# Designing a nanobody against the toxin RelE

How can one binder suit a surface that is acidic, basic and greasy at once? This site on the addiction module toxin RelE from Sphingopyxis is mostly helical, with aspartates and arginines lying among hydrophobic side chains. Covering it means displacing water from charged groups while also fitting the nonpolar patches between them.

Target sequence: MIWTTSARIDLARIDDYYSALDLEFADRAARNAVAAAHFLVENPFAGPIVDGTSYRKWRVTNSPFLLFYRIEKAAIRIVRIRHYREDWQTLP

Starting nanobody (VHH): DVQLQESGGGLVQAGGSLRLSCAASGSINSFLRAGWWRQAPGKEREFVARINDAGRTLLADSVKGRFTISIDSAENTLALQMNRLKPEDTAVYYCFALGSEEYWGQGTQVTVSS

Folding the sequences together gives this model.
């Protein structure tokens, strides 16, 4: 798997925000985001295509976050992490 | 597979200091998150400190002002500086890193005598 600079920044911002509110949740969300990415390596087509883009989306288990990703030469490229209410239509 | 190895644990008197180090077999700058957890006998494992990919640190309330977490890129290590140690800091300290997977060290014993 590959985490783009944008995805790494998103994860750090999520970690900062939720660490101030609920430290245990922030820890679980970060770990579950990586677990979800690992699952997508084994199941690259599991996420539905985001309309009008080449990206796919996948819900991080037990969290409000979506991974946005692309399949590249048998690699998964995580491009963004967004709260499901922020919605993905502003993807790069 | 990334391996993490802690060092620097031992026996220290209350009020003393220890510095824990965590050596990584892969580049420490590739981790999305890294930190320290501890487990005392008969207790659940608890959070101590973390540093995230933005370089922001967070410490548990019980150790704020006494412990400092840092990354040494030249040594490729994660460090935990522990000052003004108390007997309740006695635990096995585990290094943790989040990369392509969750990585945990074997743990290092810290014992603080009164």
């Amino acid at each position: 798997m590959i985490w783009t600079t944008s995805a790494r920044i998103d994860l750090a911002r999520i970690d900062d925000y939720y660490s101030a509110l609920d430290l245990e949740f922030a820890d679980r969300a970060a770990r579950n985001a990586v677990a979800a990415a690992h699952f997508l390596v084994e199941n690259p087509f599991a996420g539905p295509i985001v309309d009008g883009t080449s990206y796919r989306k996948w819900r991080v288990t037990n969290s409000p976050f979506l991974l946005f990703y692309r399949i590249e030469k048998a690699a998964i490229r995580i491009v963004r992490i967004r709260h499901y209410r922020e919605d993905w239509q502003t993807l790069p | 597979d990334v391996q993490l190895q802690e060092s620097g644990g031992g026996l220290v008197q209350a009020g003393g200091s220890l510095r824990l180090s965590c050596a990584a077999s892969g580049s420490i700058n590739s981790f999305l998150r890294a930190g320290w957890w501890r487990q005392a006998p008969g207790k659940e494992r608890e959070f101590v400190a973390r540093i995230n990919d933005a370089g922001r640190t967070l410490l548990a309330d019980s150790v704020k002002g006494r412990f400092t977490i840092s990354i040494d890129s030249a040594e490729n290590t994660l460090a935990l500086q522990m000052n003004r140690l108390k007997p309740e800091d006695t635990a096995v300290y585990y290094c943790f890193a989040l990369g392509s997977e969750e990585y945990w060290g074997q743990g290092t014993q810290v014992t603080v005598s009164s």

All structures and outcomes here come from computer predictions assessed at the interface, and none from measurement. Each design edits the running best, initially the starting nanobody. Residues are numbered sequentially along each chain, not by an antibody scheme.

## Side chains of CDR1 and CDR2

Say we engineer leucine 58 to asparagine into the binder's CDR2. Gain, loss, or no real change in predicted binding?

Result: A large predicted loss. Leu58 rests against the target's Leu23, whereas asparagine only grazes target Ser19. Binder Arg50 also loses its salt bridge to target Asp16, and binder Phe96 its packing with target Arg31, though new hydrogen bonds form elsewhere. Giving up a hydrophobic contact without a firm local replacement may contribute.

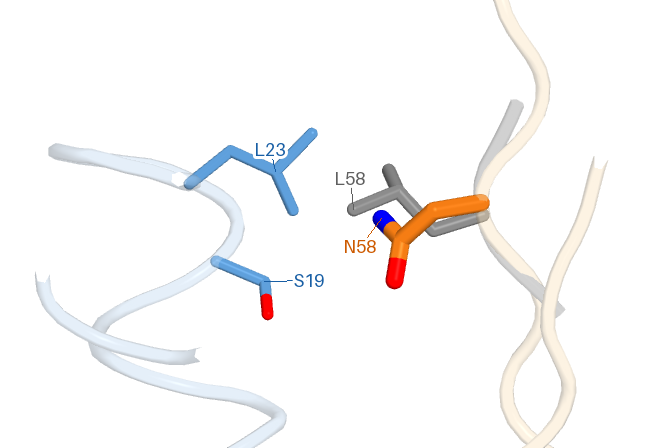
Leucine 58 to asparagine near target Ser19 and Leu23, with the old side chain gray, the new one orange and target residues blue. Each close-up shows one of several predicted models, with close polar atoms joined by dashes; the discussion ignores those that don't recur across predictions.

If we swap in the CDR1 variant leucine 32 to aspartate, is the binder expected to hold the target any differently?

Result: Yes, it is predicted to lose much of its hold. Leu32 nestles against the target's Trp3, Arg8 and Leu11, and with aspartate no reliable bound arrangement emerges. Burying a charge in this largely nonpolar spot is probably costly, as is losing leucine's bulk.

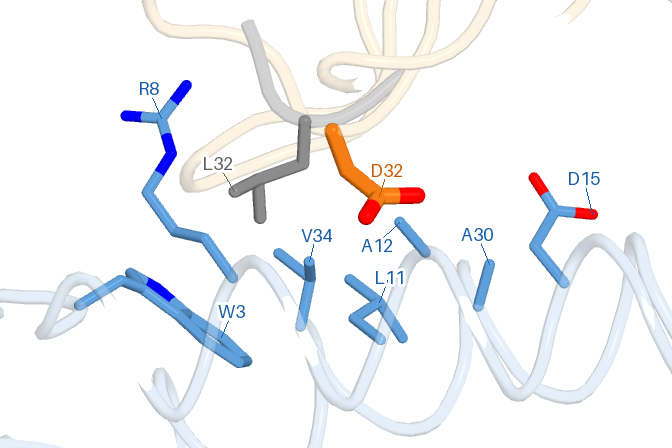
Leucine 32 to aspartate, laid onto the earlier pose, with target residues including Trp3, Arg8 and Leu11.

Does arginine 56 to histidine, in CDR2, make this a better binder in the prediction?

Result: Yes, it does, and this design becomes the running best. Arg56 forms a salt bridge with target Asp16, while histidine keeps the packing and makes a hydrogen bond instead. A compact ring may serve this aspartate with less flexibility to surrender.

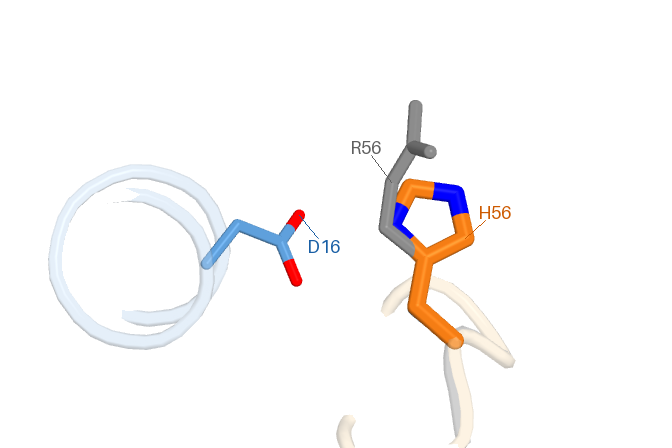
Arginine 56 to histidine beside target Asp16.

Say we engineer leucine 32 to alanine into CDR1. Gain, loss, or no real change?

Result: A large predicted loss. The binder can no longer be placed with confidence. Alanine adds no charge, so the likely trouble is a methyl group too small to span the target's Trp3, Arg8 and Leu11.

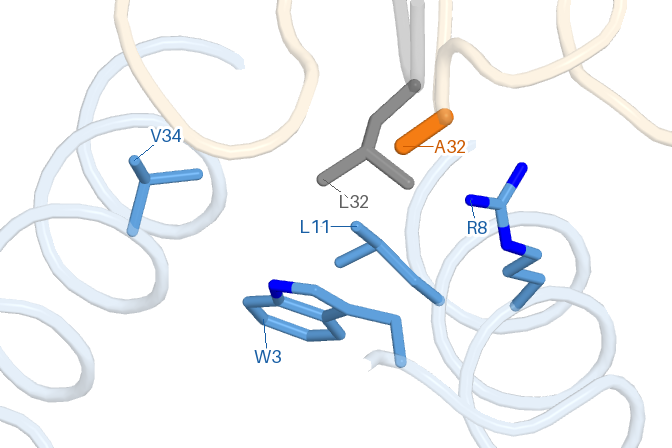
Leucine 32 to alanine among target Trp3, Arg8, Leu11 and Val34.

If we swap in arginine 33 to lysine, also in CDR1, does the modelled hold change?

Result: Yes, it weakens. Lysine keeps the salt bridges to target Asp15 and Asp27 but not arginine's packing against them, and binder Phe96 slips off target Arg31. Arginine's broad, flat tip seems to offer something beyond charge.

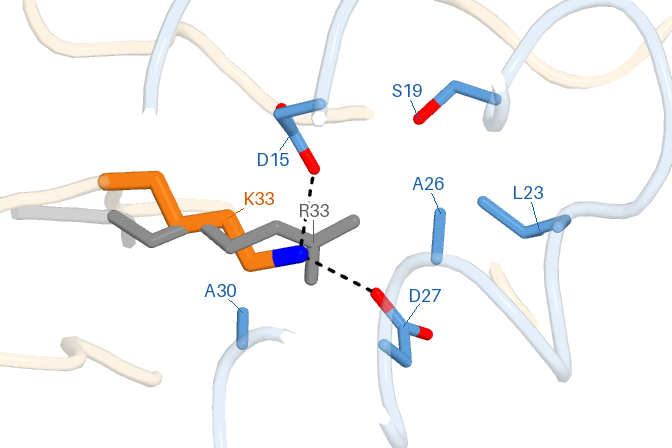
Arginine 33 to lysine, with target residues including Asp15 and Asp27.

## CDR3 and the flanks of the site

Do phenylalanine 31 to valine in CDR1, plus serine 100 to leucine and glutamate 102 to threonine in CDR3, make a better binder?

Result: No, a far worse one is predicted. Position 31 only brushes target Arg8 either way. Leu100 keeps the backbone hydrogen bond to target His38 and adds packing with target Met1. Thr102 still lies against target Arg31 but cannot form glutamate's salt bridge, and binder Arg33 stops packing against target Asp27. The lost charge pair is a plausible cause, but no edit is isolated.

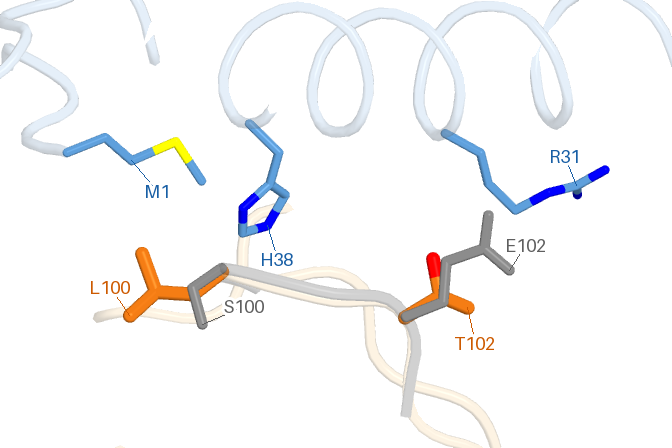
Serine 100 to leucine and glutamate 102 to threonine, with target Met1, Arg31 and His38.

Say we engineer one edit into each loop: asparagine 29 to serine, leucine 58 to threonine and glutamate 101 to glycine. Gain, loss, or no real change?

Result: A predicted gain, and all three join His56 in the running best. Ser29 keeps the backbone hydrogen bond to target Arg8. Thr58 and Gly101 make only glancing contacts where their predecessors pack against target Leu23 and His38, respectively. Binder Arg33 leaves target Asp27 for Ala30, binder Asn52 gains a hydrogen bond to target Asp15, and binder Arg50 loses its salt bridge to target Asp16. These mixed changes do not clearly explain the gain.

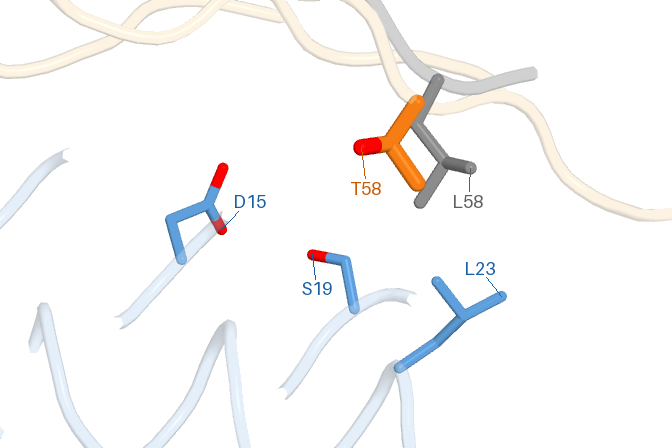
Leucine 58 to threonine near target Asp15, Ser19 and Leu23.

## Around the target's Arg8

If we swap in serine 29 to lysine and phenylalanine 31 to arginine in CDR1, with aspartate 53 to valine in CDR2, does the binder hold on any differently?

Result: Yes, its predicted hold falls sharply. Positions 29 and 31 lose their backbone hydrogen bonds to target Arg8, and Val53 touches it without aspartate's salt bridge. Binder Arg33 regains its bridge to target Asp27 but loses packing, as does binder Phe96. Adding positive charges and removing a negative one near an arginine is probably unfavorable, though the blame cannot be divided.

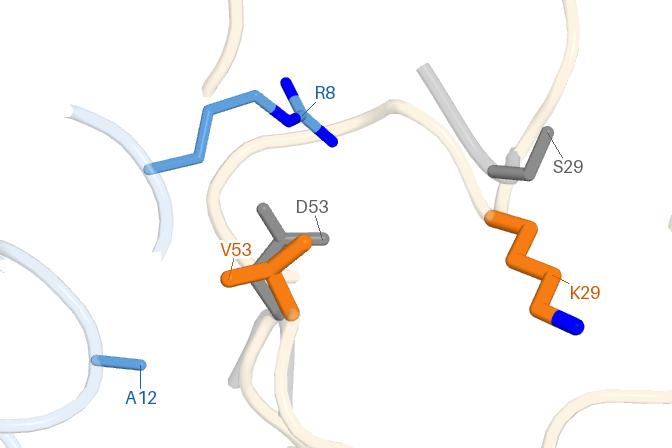
Aspartate 53 to valine and serine 29 to lysine, with target Arg8 and Ala12.

Does leucine 32 to valine, in CDR1, make this a better binder?

Result: No, a much worse one in the prediction. Leucine's fit against target Trp3, Arg8 and Leu11 gives way to an uncertain placement of the binder. Valine is hydrophobic but shorter, branching close to the backbone, so reach and shape appear to matter.

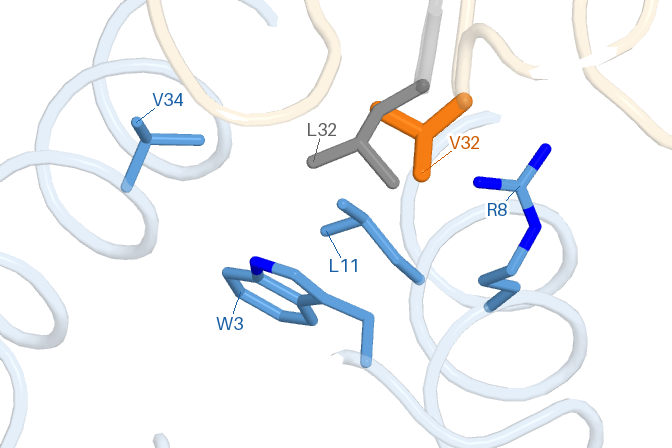
Leucine 32 to valine among target Trp3, Arg8, Leu11 and Val34.

Say we engineer aspartate 53 to asparagine into CDR2. Gain, loss, or no real change?

Result: A predicted loss. Packing and a salt bridge with target Arg8 are replaced by a hydrogen bond to its backbone. Since the two side chains are nearly the same size, the negative charge is probably what counts.

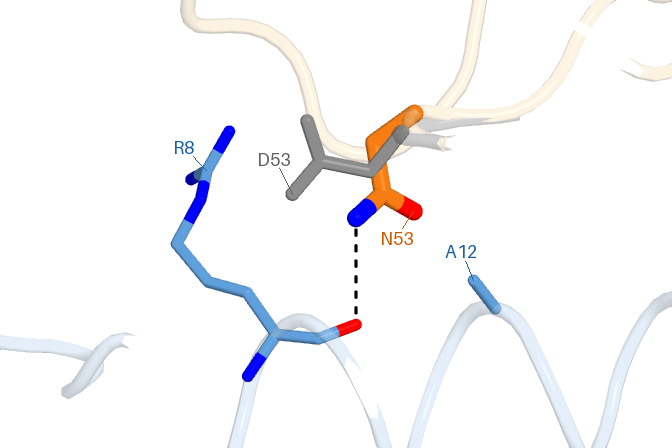
Aspartate 53 to asparagine beside target Arg8 and Ala12.

## Across the target's helical face

If we swap in serine 100 to glycine in CDR3, does the modelled hold change?

Result: Not really; it is about the same, and the running best keeps serine. The hydrogen bond to target His38 comes from the binder's backbone, so glycine makes it too.

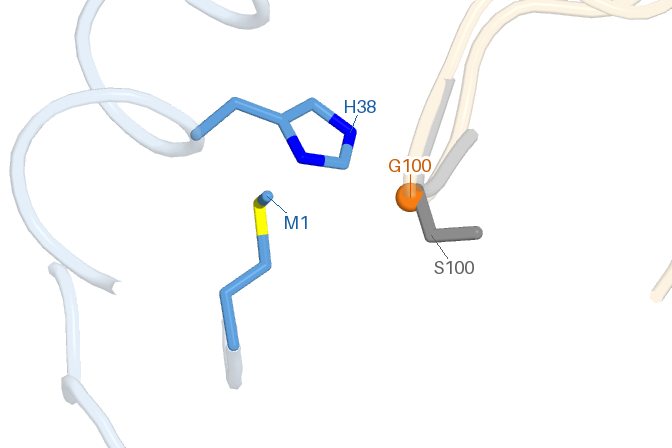
Serine 100 to glycine near target Met1 and His38.

Do leucine 32 to phenylalanine and arginine 33 to lysine in CDR1, with glycine 101 to glutamate in CDR3, make a better binder?

Result: No, a worse one is predicted. Phe32 keeps leucine's partners and also reaches target Val34. Lys33 retains the salt bridge to target Asp15 but loses packing there and at target Ala30, while position 101 stays marginal. Binder Asp53 and Phe96 lose packing too, although binder Arg50 regains its bridge to target Asp16. Lysine is a suspect, given its earlier showing alone, but phenylalanine's own effect is unknown.

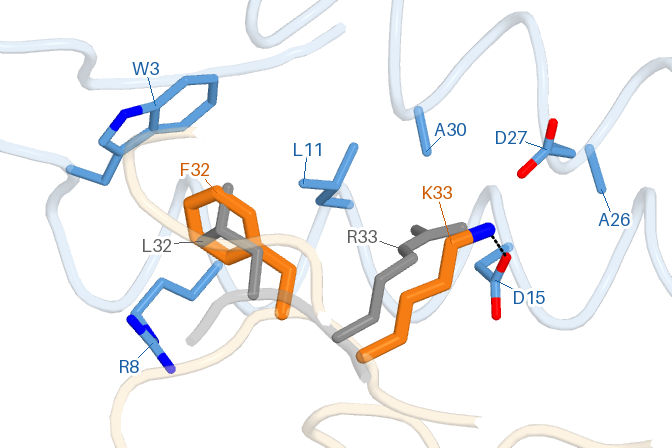
Leucine 32 to phenylalanine and arginine 33 to lysine, with target residues including Trp3, Leu11, Asp15 and Ala30.

Say we engineer leucine 59 to tryptophan into CDR2. Gain, loss, or no real change?

Result: No real change is predicted, and the edit is not kept. Leu59 has no consistent partner, and even tryptophan only skims target Leu23. The position seems too peripheral for bulk to help.

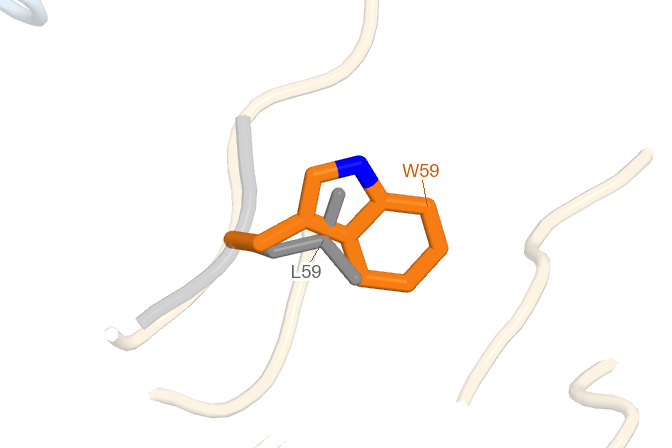
Leucine 59 to tryptophan, with no target residue close enough to be drawn.

If we swap in phenylalanine 31 to methionine in CDR1, with leucine 98 to methionine and glutamate 102 to proline in CDR3, does the binder hold on any differently?

Result: Yes, it is expected to hold far less well. In the running best, Phe31's backbone bonds to target Arg8, Leu98 covers target Ala30, Arg31 and Val34, and Glu102 leans on that same Arg31. The variant yields no trustworthy complex to compare. Proline may distort the loop, but the cause is unresolved.

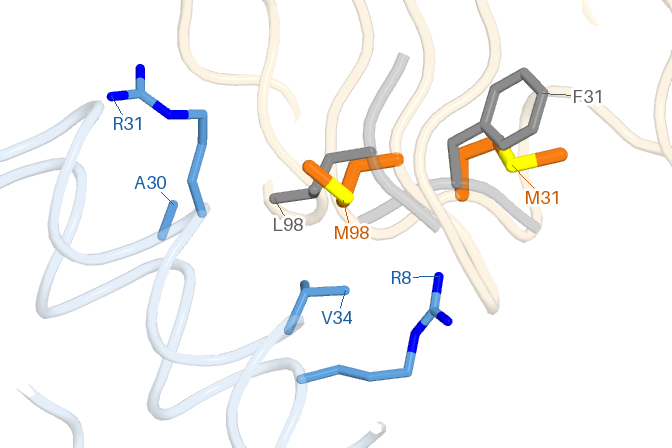
Leucine 98 to methionine and phenylalanine 31 to methionine, with target Arg8, Ala30, Arg31 and Val34.

Does serine 30 to aspartate, in CDR1, make this a better binder?

Result: No, it is predicted to be about the same, so serine stays. Both residues scarcely reach target Arg8. A nearby opposite charge apparently adds little when no salt bridge forms.

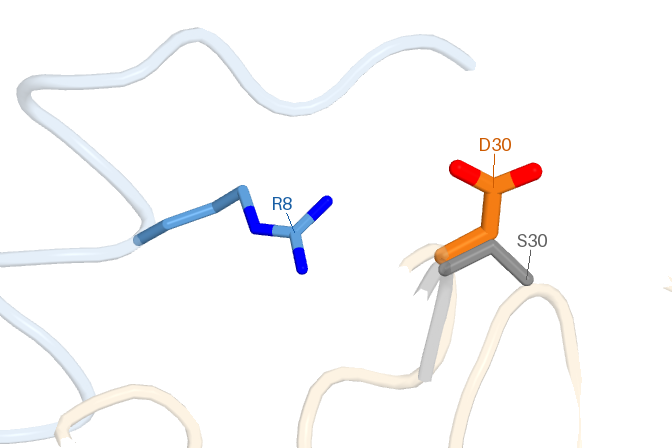
Serine 30 to aspartate near target Arg8.

Say we engineer threonine 58 to histidine into CDR2. Gain, loss, or no real change?

Result: A predicted gain, giving a new running best. Threonine merely brushes the target, whereas histidine hydrogen-bonds to target Asp16 and packs against it and Ser19. Binder Arg33 adds a hydrogen bond to the backbone of target Leu11. The ring seems to reach polar partners that the shorter asparagine and threonine cannot engage firmly.

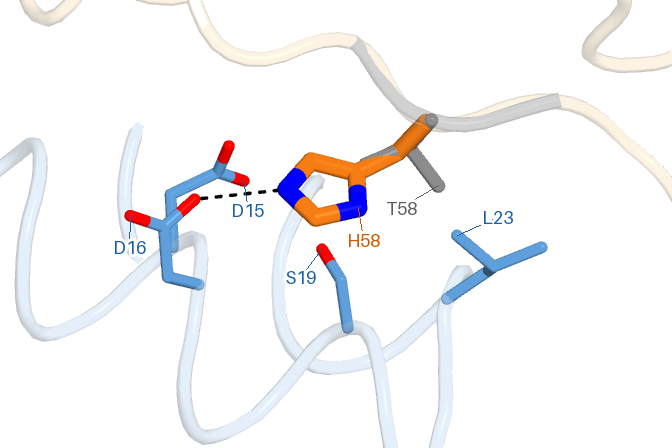
Threonine 58 to histidine, with target Asp15, Asp16, Ser19 and Leu23.

## The whole interface

The best design overall carries asparagine 29 to serine, arginine 56 to histidine, leucine 58 to histidine and glutamate 101 to glycine. Its interface is confidently modelled, and its predicted binding is far better than the starting nanobody's.

Final sequence: DVQLQESGGGLVQAGGSLRLSCAASGSISSFLRAGWWRQAPGKEREFVARINDAGHTHLADSVKGRFTISIDSAENTLALQMNRLKPEDTAVYYCFALGSGEYWGQGTQVTVSS

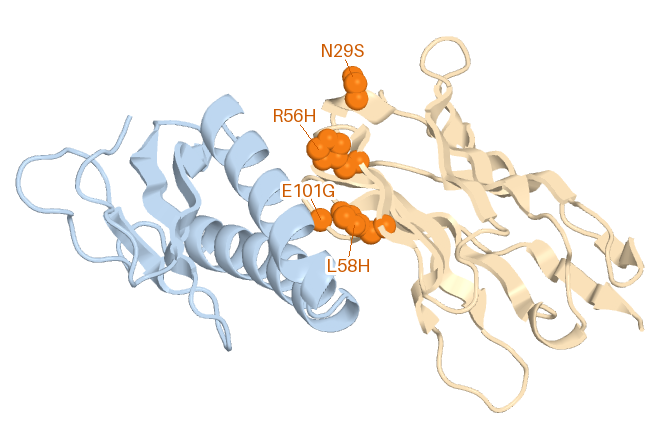
The final complex, with the target pale blue, the binder pale orange and side chains that differ from the start as orange spheres.

What does this target want? The predictions favor leucine at binder position 32, against target Trp3, Arg8 and Leu11. They prefer a negative charge at 53 for target Arg8, which the CDR1 backbone also holds, and arginine over lysine at 33 for target Asp15. Histidines at 56 and 58 suit target Asp16, each supported by a single edit.

Binder Arg50 and Asn52 add polar contacts around target Asp15, and framework Trp37 and Phe47 cover target Asp27 and Leu23, though none of these is varied. Binder Phe96, Leu98 and Glu102 surround target Arg31, but support for keeping Leu98 and Glu102 comes only from combined edits.

The predictions argue against small or charged residues at 32, a neutral residue at 53, asparagine at 58 and, less certainly, extra positive charge near target Arg8. The single edits at 30, 59 and 100 change little. On this site, the favored polar side chains tend to pack against their partners as well as bond with them.